# Editing a minibinder against holo-[acyl-carrier-protein] synthase

Target, holo-[acyl-carrier-protein] synthase from unclassified Armatimonadota (possibly one domain): MPIVGVGTDIVEIKRIEEISKKTNRFCQRVFTPAEVEYCNSKGRARYASFAARFAAKEAIAKAIGHPLSWQDVEITATRDGKPCVQLRGRAKELAANAAIHVSLSHAKDYACAVALVEVDPKS

Starting design, an 86-residue minibinder: GLKELLEKAKEIVRKYRDDPEKAAREVLKVIAKFFKENPDAEIKEGPFDPALFEILARIRIALKEGESYDAAFKARQFVFYLKDEV

Predicted structure:
Amino acid sequence: MPIVGVGTDIVEIKRIEEISKKTNRFCQRVFTPAEVEYCNSKGRARYASFAARFAAKEAIAKAIGHPLSWQDVEITATRDGKPCVQLRGRAKELAANAAIHVSLSHAKDYACAVALVEVDPKS
Amino acid sequence: GLKELLEKAKEIVRKYRDDPEKAAREVLKVIAKFFKENPDAEIKEGPFDPALFEILARIRIALKEGESYDAAFKARQFVFYLKDEV
Repeated sequence: MPIVGVGTDIVEIKRIEEISKKTNRFCQRVFTPAEVEYCNSKGRARYASFAARFAAKEAIAKAIGHPLSWQDVEITATRDGKPCVQLRGRAKELAANAAIHVSLSHAKDYACAVALVEVDPKS
Repeated sequence: GLKELLEKAKEIVRKYRDDPEKAAREVLKVIAKFFKENPDAEIKEGPFDPALFEILARIRIALKEGESYDAAFKARQFVFYLKDEV
């Protein structure tokens, strides 16, 4: 139950929109195929969804305290839309004994995220 | 310009490939000097990954705001992501 890390990030939605429209390389670099599919399903809200997930990846890296490969961190959603974190590769190794909790939010112009790293003492 | 900044950062990453924390500290110094000498520089699409451009822009903001811890962390990220290009 101890929290051993916390991270937060805020991102301007228009900035993400501008970069994403200029080139496909940003989204292909940063987001997993599943994240791209999910965000695109949001139609007009897609860039808010992308921005929130970018903020979440940044928040998670800060909470862990180590840079992570973009593709090793995936923000998934349950049937109810609750954001969850899936770690792969090196990121999974760095957080092997931890649960990562995230919350994402956005307003008109900005998206933000918070991440908490919880270590189970029984582990 | 921005191209010279990128090349200098790549040299530092190559020089300190076994010490990424030192690489990050040295790269941050170079980035800070660049923006001090070029206060009107725009971070635009260049010869490298747009995601890396975004991290660089965030370092600039952190330095401008005096957020030294955040700037240092983002420099570690910059070095980490730059390795994919060297």

The target's site includes a strand (Asp9 to Val11), a hydrophobic patch (Ile19, Phe26, Phe54) bordered by Arg15, Arg25 and Arg29, and a stretch from Glu58 to Trp70 containing an exposed loop. The binder meets it mainly with helices 3 and 4.

Structures and outcomes alike come from computer prediction, and none is measured. Each mutant is compared with the parent, the best design up to that point.

## 1. D49E + Y81D + D84E

The binder's Asp49 and Asp84 both form salt bridges with target Arg29. Its Tyr81 rests on target Trp70 and hydrogen-bonds to the Leu68 backbone.

The mutant comes out ahead in the prediction and becomes the parent. All three new acids pair with Arg29. Glu49 also reaches Arg25, Asp81 hydrogen-bonds to Trp70, and Glu84 to Ser69. Binder Gln77 shifts from target Glu58 to Leu68 and Trp70. Added charge and reach plausibly suit this basic edge, though no edit is isolated.

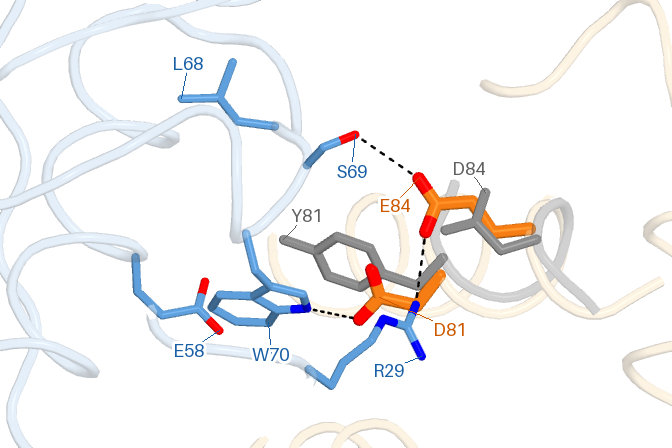
Y81D and D84E by target Arg29, Ser69 and Trp70, with old side chains gray, new ones orange and target residues blue. The close-ups each come from a single predicted structure, whose polar contacts are dashed; the text counts only contacts that most of the models share.

## 2. E49Q + P50V + I55F

Binder Glu49 pairs with target Arg25 and Arg29. Pro50 nestles against the target's Ile19, Thr23, Arg25 and Phe26, and Ile55 against its Trp70.

The combination is predicted to be severely damaging, and the mutant cannot be placed reliably. Lost charge, the loss of a proline suited to starting helix 3, or crowding by phenylalanine could each contribute.

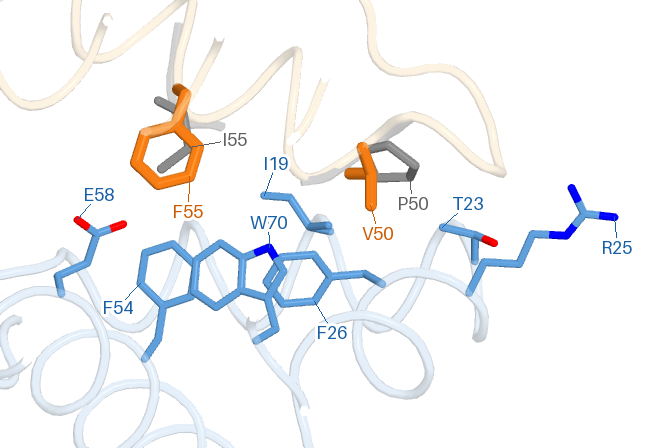
P50V and I55F near target Ile19, Thr23, Phe26 and Trp70.

## 3. A51G + R76K

Binder Ala51 touches target Phe26, while Arg76 lies along target Pro67 and hydrogen-bonds to the Gly65 backbone.

This mutant ranks far lower, with no trustworthy binding geometry. Glycine removes a methyl contact and may loosen the helix. Lysine keeps the charge but lacks arginine's flat, multi-donor tip.

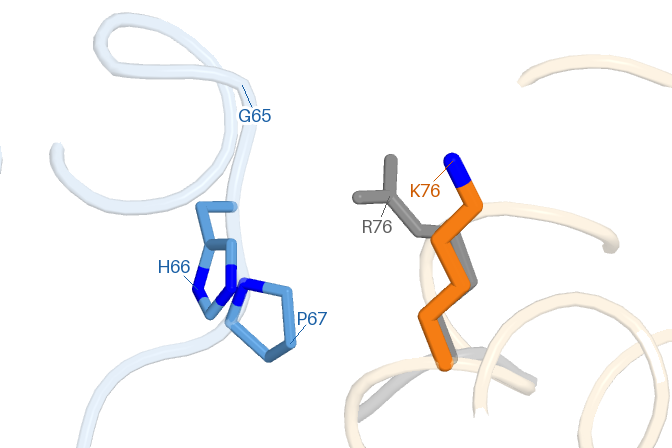
R76K beside target Gly65, His66 and Pro67.

## 4. A51E + R58K + R76Y

Binder Ala51 and Arg76, which contact target Phe26 and Gly65–Pro67, change along with Arg58. That arginine pairs with target Asp9, hydrogen-bonds to the Ile10 backbone and leans on Val11.

The result is a much poorer predicted binder whose position is uncertain. Glutamate may bring charge too near an aromatic ring, and neither lysine nor tyrosine is likely to reproduce arginine's hydrogen bonds.

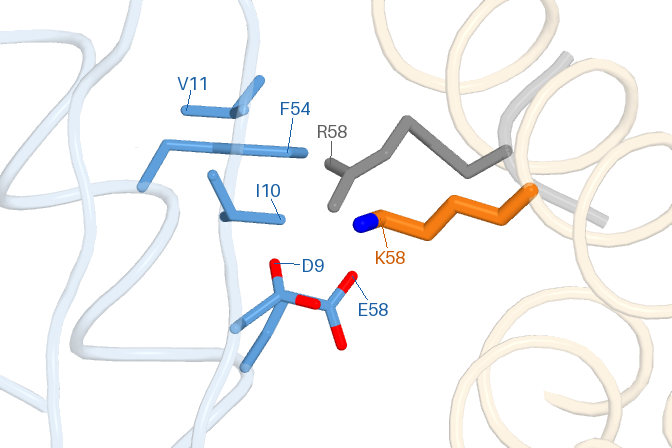
R58K, overlaid on the parent's pose, near target Asp9, Ile10 and Val11.

## 5. K74P + E84Q

Binder Lys74 pairs with target Asp9 but sits near the like-charged Lys62. Glu84 engages the target's Arg29 and Ser69.

The mutant falls behind in the prediction and yields no dependable complex. Both edits remove a charge used in a salt bridge, and proline probably distorts helix 4.

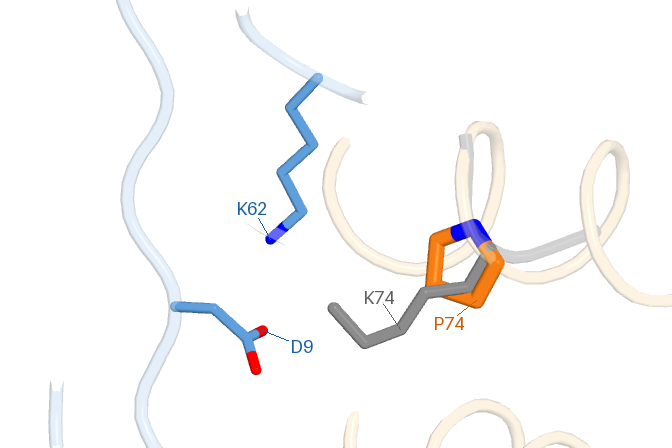
K74P near target Asp9 and Lys62.

## 6. E54F + F80H

Binder Glu54 forms a salt bridge with target Arg15 and touches the target's own Phe54. Binder Phe80 covers the target's Pro67, Leu68 and Ser69.

The pair is predicted to be advantageous, and both edits carry forward. The new phenylalanine contacts the target's Val11, Arg15, Ile16, Ile19, Phe26 and Phe54. His80 stays against Pro67 and Leu68 and hydrogen-bonds to both the backbone and side chain of Ser69. Binder Arg58 also gains a salt bridge with target Glu58. Burying a ring in a greasy pocket likely outweighs the lost Arg15 pairing, though histidine may share the credit.

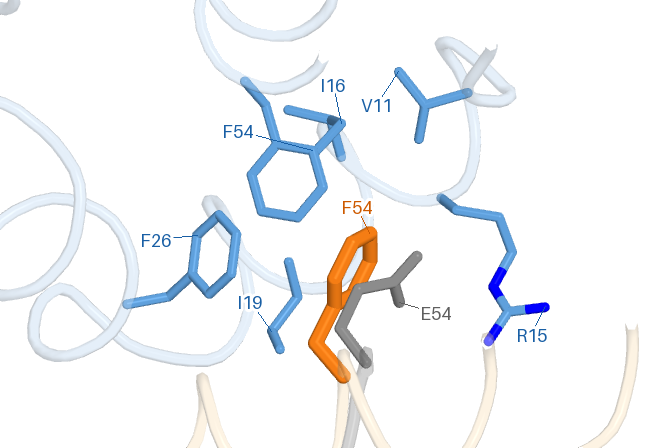
E54F among target Val11, Arg15, Ile16, Ile19, Phe26 and Phe54.

## 7. E49W + Q77I

Binder Glu49 pairs with target Arg29. Gln77 lies against the target's Pro67 and Trp70 and hydrogen-bonds to the Leu68 backbone.

The prediction puts this mutant far behind, without settling on an arrangement. Tryptophan cannot form the salt bridge, and isoleucine's side chain cannot hydrogen-bond, so two polar anchors probably go at once.

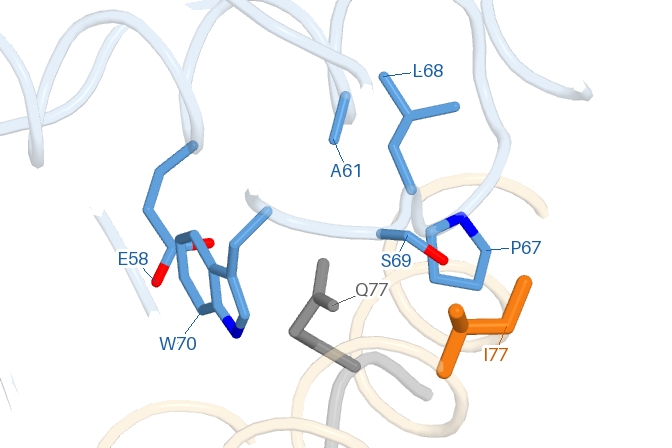
Q77I, overlaid on the parent's pose, near target Pro67, Leu68 and Trp70.

## 8. E45I + H80S

Binder Glu45 only grazes the target's Ile19, Lys22 and Thr23, whereas His80 contacts its Pro67, Leu68 and Ser69.

The mutant ranks lower. Ile45 settles against Lys22, but Ser80 retains only Pro67, and a few contacts elsewhere fade. Serine is probably too short to cover the loop and reach Ser69.

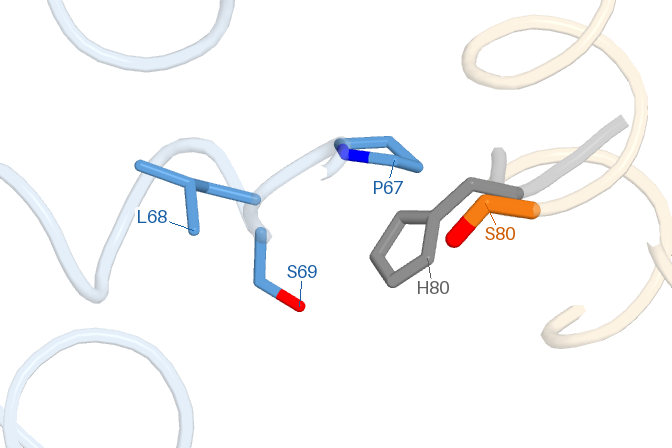
H80S beside target Pro67, Leu68 and Ser69.

## 9. E45I + P50Q + R76V

The lightly engaged binder Glu45 changes together with Pro50, which sits on the target's Ile19–Phe26 surface, and Arg76, which holds its Gly65 and Pro67.

Predicted binding is much poorer, and no reliable placement emerges. Glutamine may fit proline's snug seat badly, and valine cannot replace arginine's hydrogen bond.

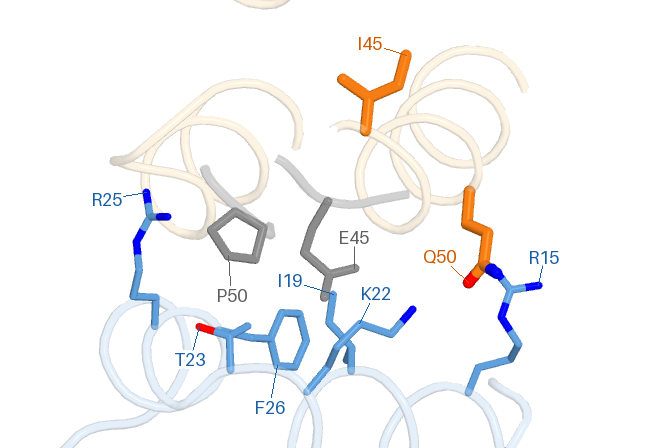
P50Q and E45I, overlaid on the parent's pose, near target Ile19, Lys22, Thr23 and Phe26.

## 10. A57L + F73Y

Binder Ala57 brushes target Arg15. Phe73 spreads over the target's Ala61, Lys62, Gly65 and His66.

The edits are predicted to be tolerated, ranking about level, so the parent stays. Leu57 finds no lasting partner. Tyr73 keeps Ala61 and Lys62 and hydrogen-bonds to the Lys62 backbone, but leaves Gly65 and His66. The new bond may simply offset the lost packing.

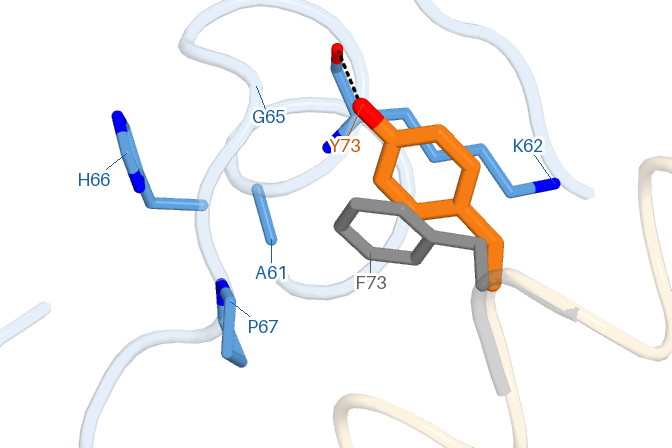
F73Y against target Ala61, Lys62, Gly65 and His66.

## 11. E49Q + A57F

Binder Glu49 has its salt bridge with target Arg29, and Ala57 is just within reach of target Arg15.

This mutant is a poorer predicted binder. Phe57 now rests on Arg15, but Gln49 only skims Arg25 and Arg29, and binder Arg58 loses target Glu58. Glutamine is close to glutamate in shape, which suggests that charge matters at 49, although Phe57 may also be responsible.

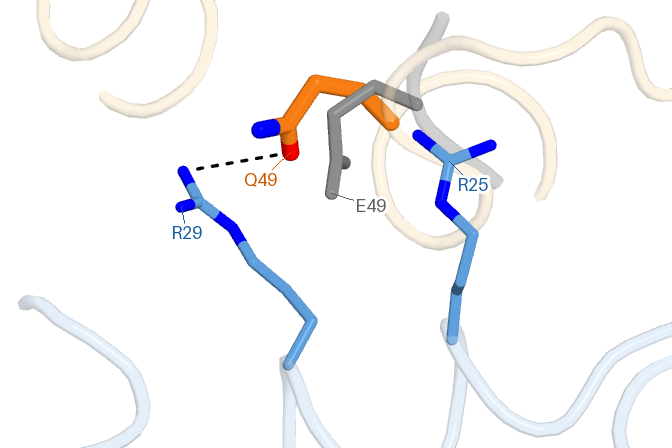
E49Q near target Arg25 and Arg29.

## 12. R58H + E84Q

Binder Arg58 ties together the target's Asp9, Glu58, Ile10, Val11 and Phe54. Glu84 bonds to target Arg29 and Ser69.

The mutant comes out behind in the prediction. His58 makes only glancing contact with Val11 and Arg15, as Gln84 does with Arg29 and Ser69. Binder Lys74 picks up target Glu58, apparently too little to replace the lost salt bridges.

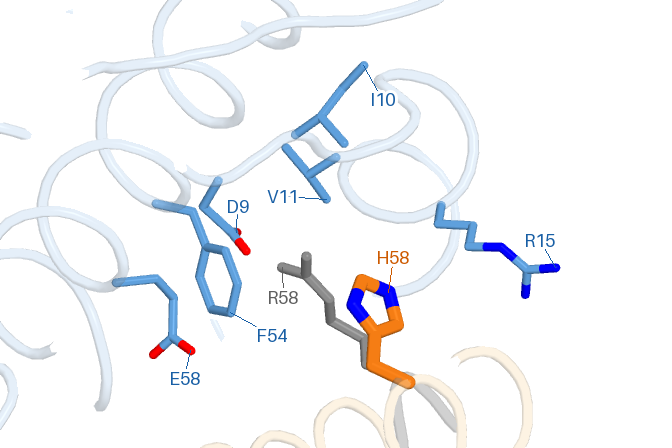
R58H near target Asp9, Ile10, Val11 and Glu58.

## 13. E49K + F54P

Binder Glu49 pairs with target Arg29, and binder Phe54 fills the pocket around target Ile19 and Phe26.

These edits are predicted to be highly damaging, leaving the binding mode unresolved. Lysine would face a like charge, while proline would vacate much of the pocket and probably kink helix 3.

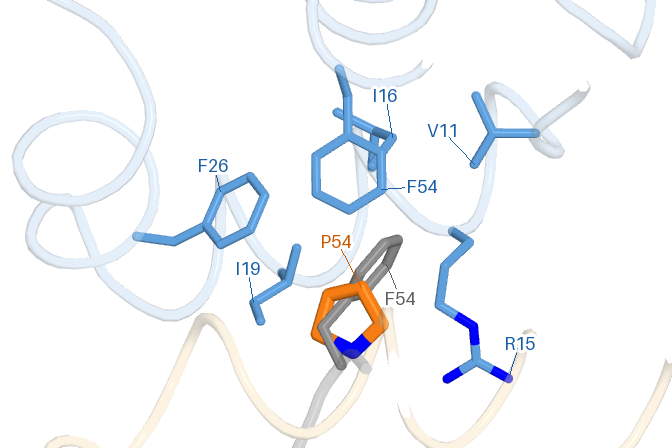
F54P among target Val11, Ile16, Ile19, Phe26 and Phe54.

## 14. I43P + G46P + E67R

All three positions lie in binder loops. Ile43 and Glu67 have no consistent partner on the target, and Gly46 lightly touches its Arg25.

The mutant ranks higher and becomes the parent. Pro46 packs against target Ile19, while Pro43 and Arg67 remain unengaged. Binder Ala51 loses target Phe26, and Phe48 loses a backbone hydrogen bond to target Arg25. The prolines may stiffen the loop and extend hydrophobic cover, but the three effects cannot be separated.

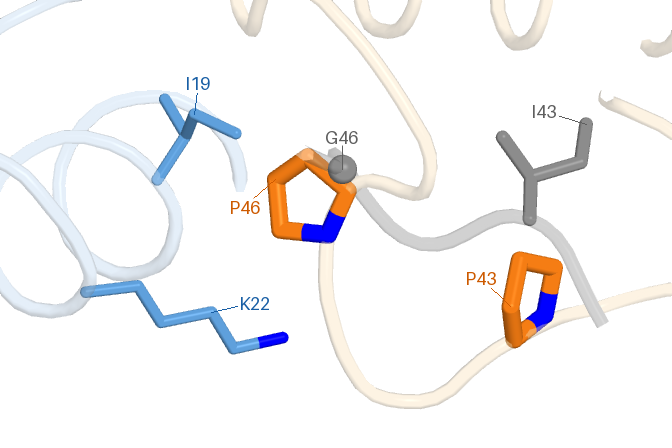
G46P and I43P near target Ile19 and Lys22.

## 15. A41V + F48L

Neither Ala41 nor Phe48, both binder loop residues, makes lasting contact with the target.

The mutant is a far poorer predicted binder. Val41 stays unengaged, and the backbone of Leu48 hydrogen-bonds to target Arg25. These contacts do not explain the drop, which might reflect disturbed packing within the binder.

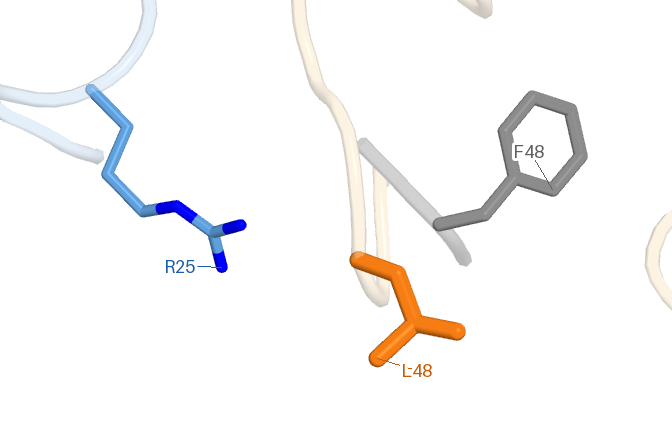
F48L beside target Arg25.

## 16. F54E + D81Y

Both edits restore starting residues. Binder Phe54 occupies the hydrophobic pocket, and Asp81 contacts target Trp70 and, through a backbone hydrogen bond, Arg29.

The mutant ranks far lower. Glu54 regains the Arg15 salt bridge and still touches the target's Ile19, Phe26 and Phe54, but loses Val11 and Ile16. Binder Arg58 loses target Val11 and Glu58. Tyr81 keeps the aspartate's contacts and adds the Leu68 backbone. A charge in the pocket seems the likelier cause, consistent with mutant 6, though losing the acid at 81 may also count.

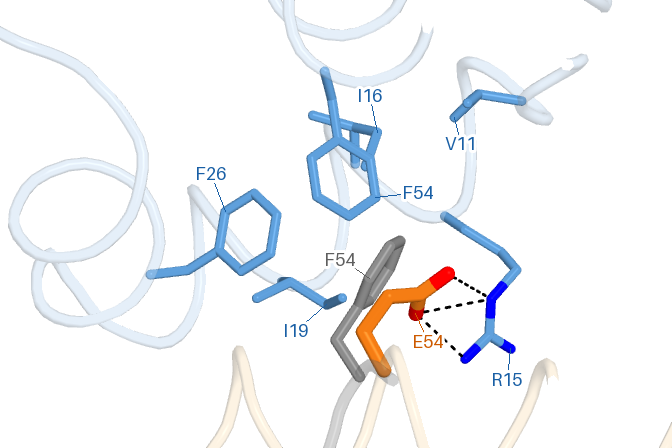
F54E among target Val11, Arg15, Ile16, Ile19, Phe26 and Phe54.

## The best design and what the target wants

Mutant 14 is the best overall, ranking far above the start with a confidently predicted interface. It carries I43P + G46P + D49E + E54F + E67R + F80H + Y81D + D84E.

Its sequence: GLKELLEKAKEIVRKYRDDPEKAAREVLKVIAKFFKENPDAEPKEPPFEPALFFILARIRIALKEGRSYDAAFKARQFVHDLKEEV

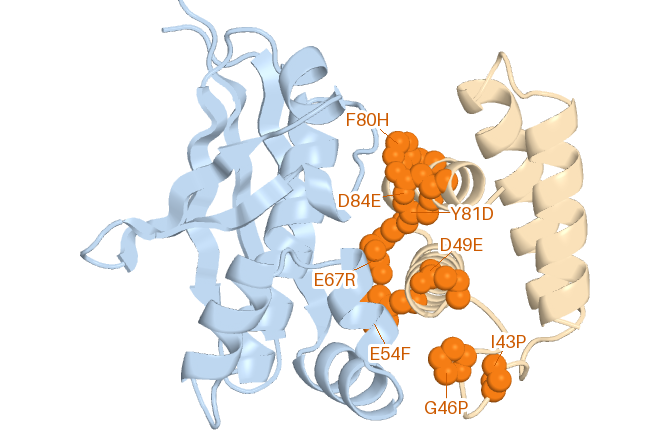
The whole final complex, target pale blue and binder pale orange, with side chains that differ from the start as orange spheres.

Because edits always came in groups, preferences at single positions are inferences. On the target's hydrophobic patch, the predictions favor an aromatic ring at binder position 54, with compact prolines at 46 and 50 covering target Ile19. They favor arginine at 58, where it spans the target's Asp9, Glu58 and Ile10 backbone, and acids at 49, 81 and 84 around target Arg29.

Along the target's Ala61–Trp70 stretch, the favored binder has phenylalanine or tyrosine at 73, and side chains that both pack and hydrogen-bond at 76, 77 and 80: arginine, glutamine and histidine.

The predictions argue against removing the charges facing target Arg29, putting an acid in the hydrophobic pocket, shortening the side chains at 58, 76 or 80, and placing proline mid-helix. Loop residues such as binder Ala41 and Phe48 also deserve caution, even without a steady target contact.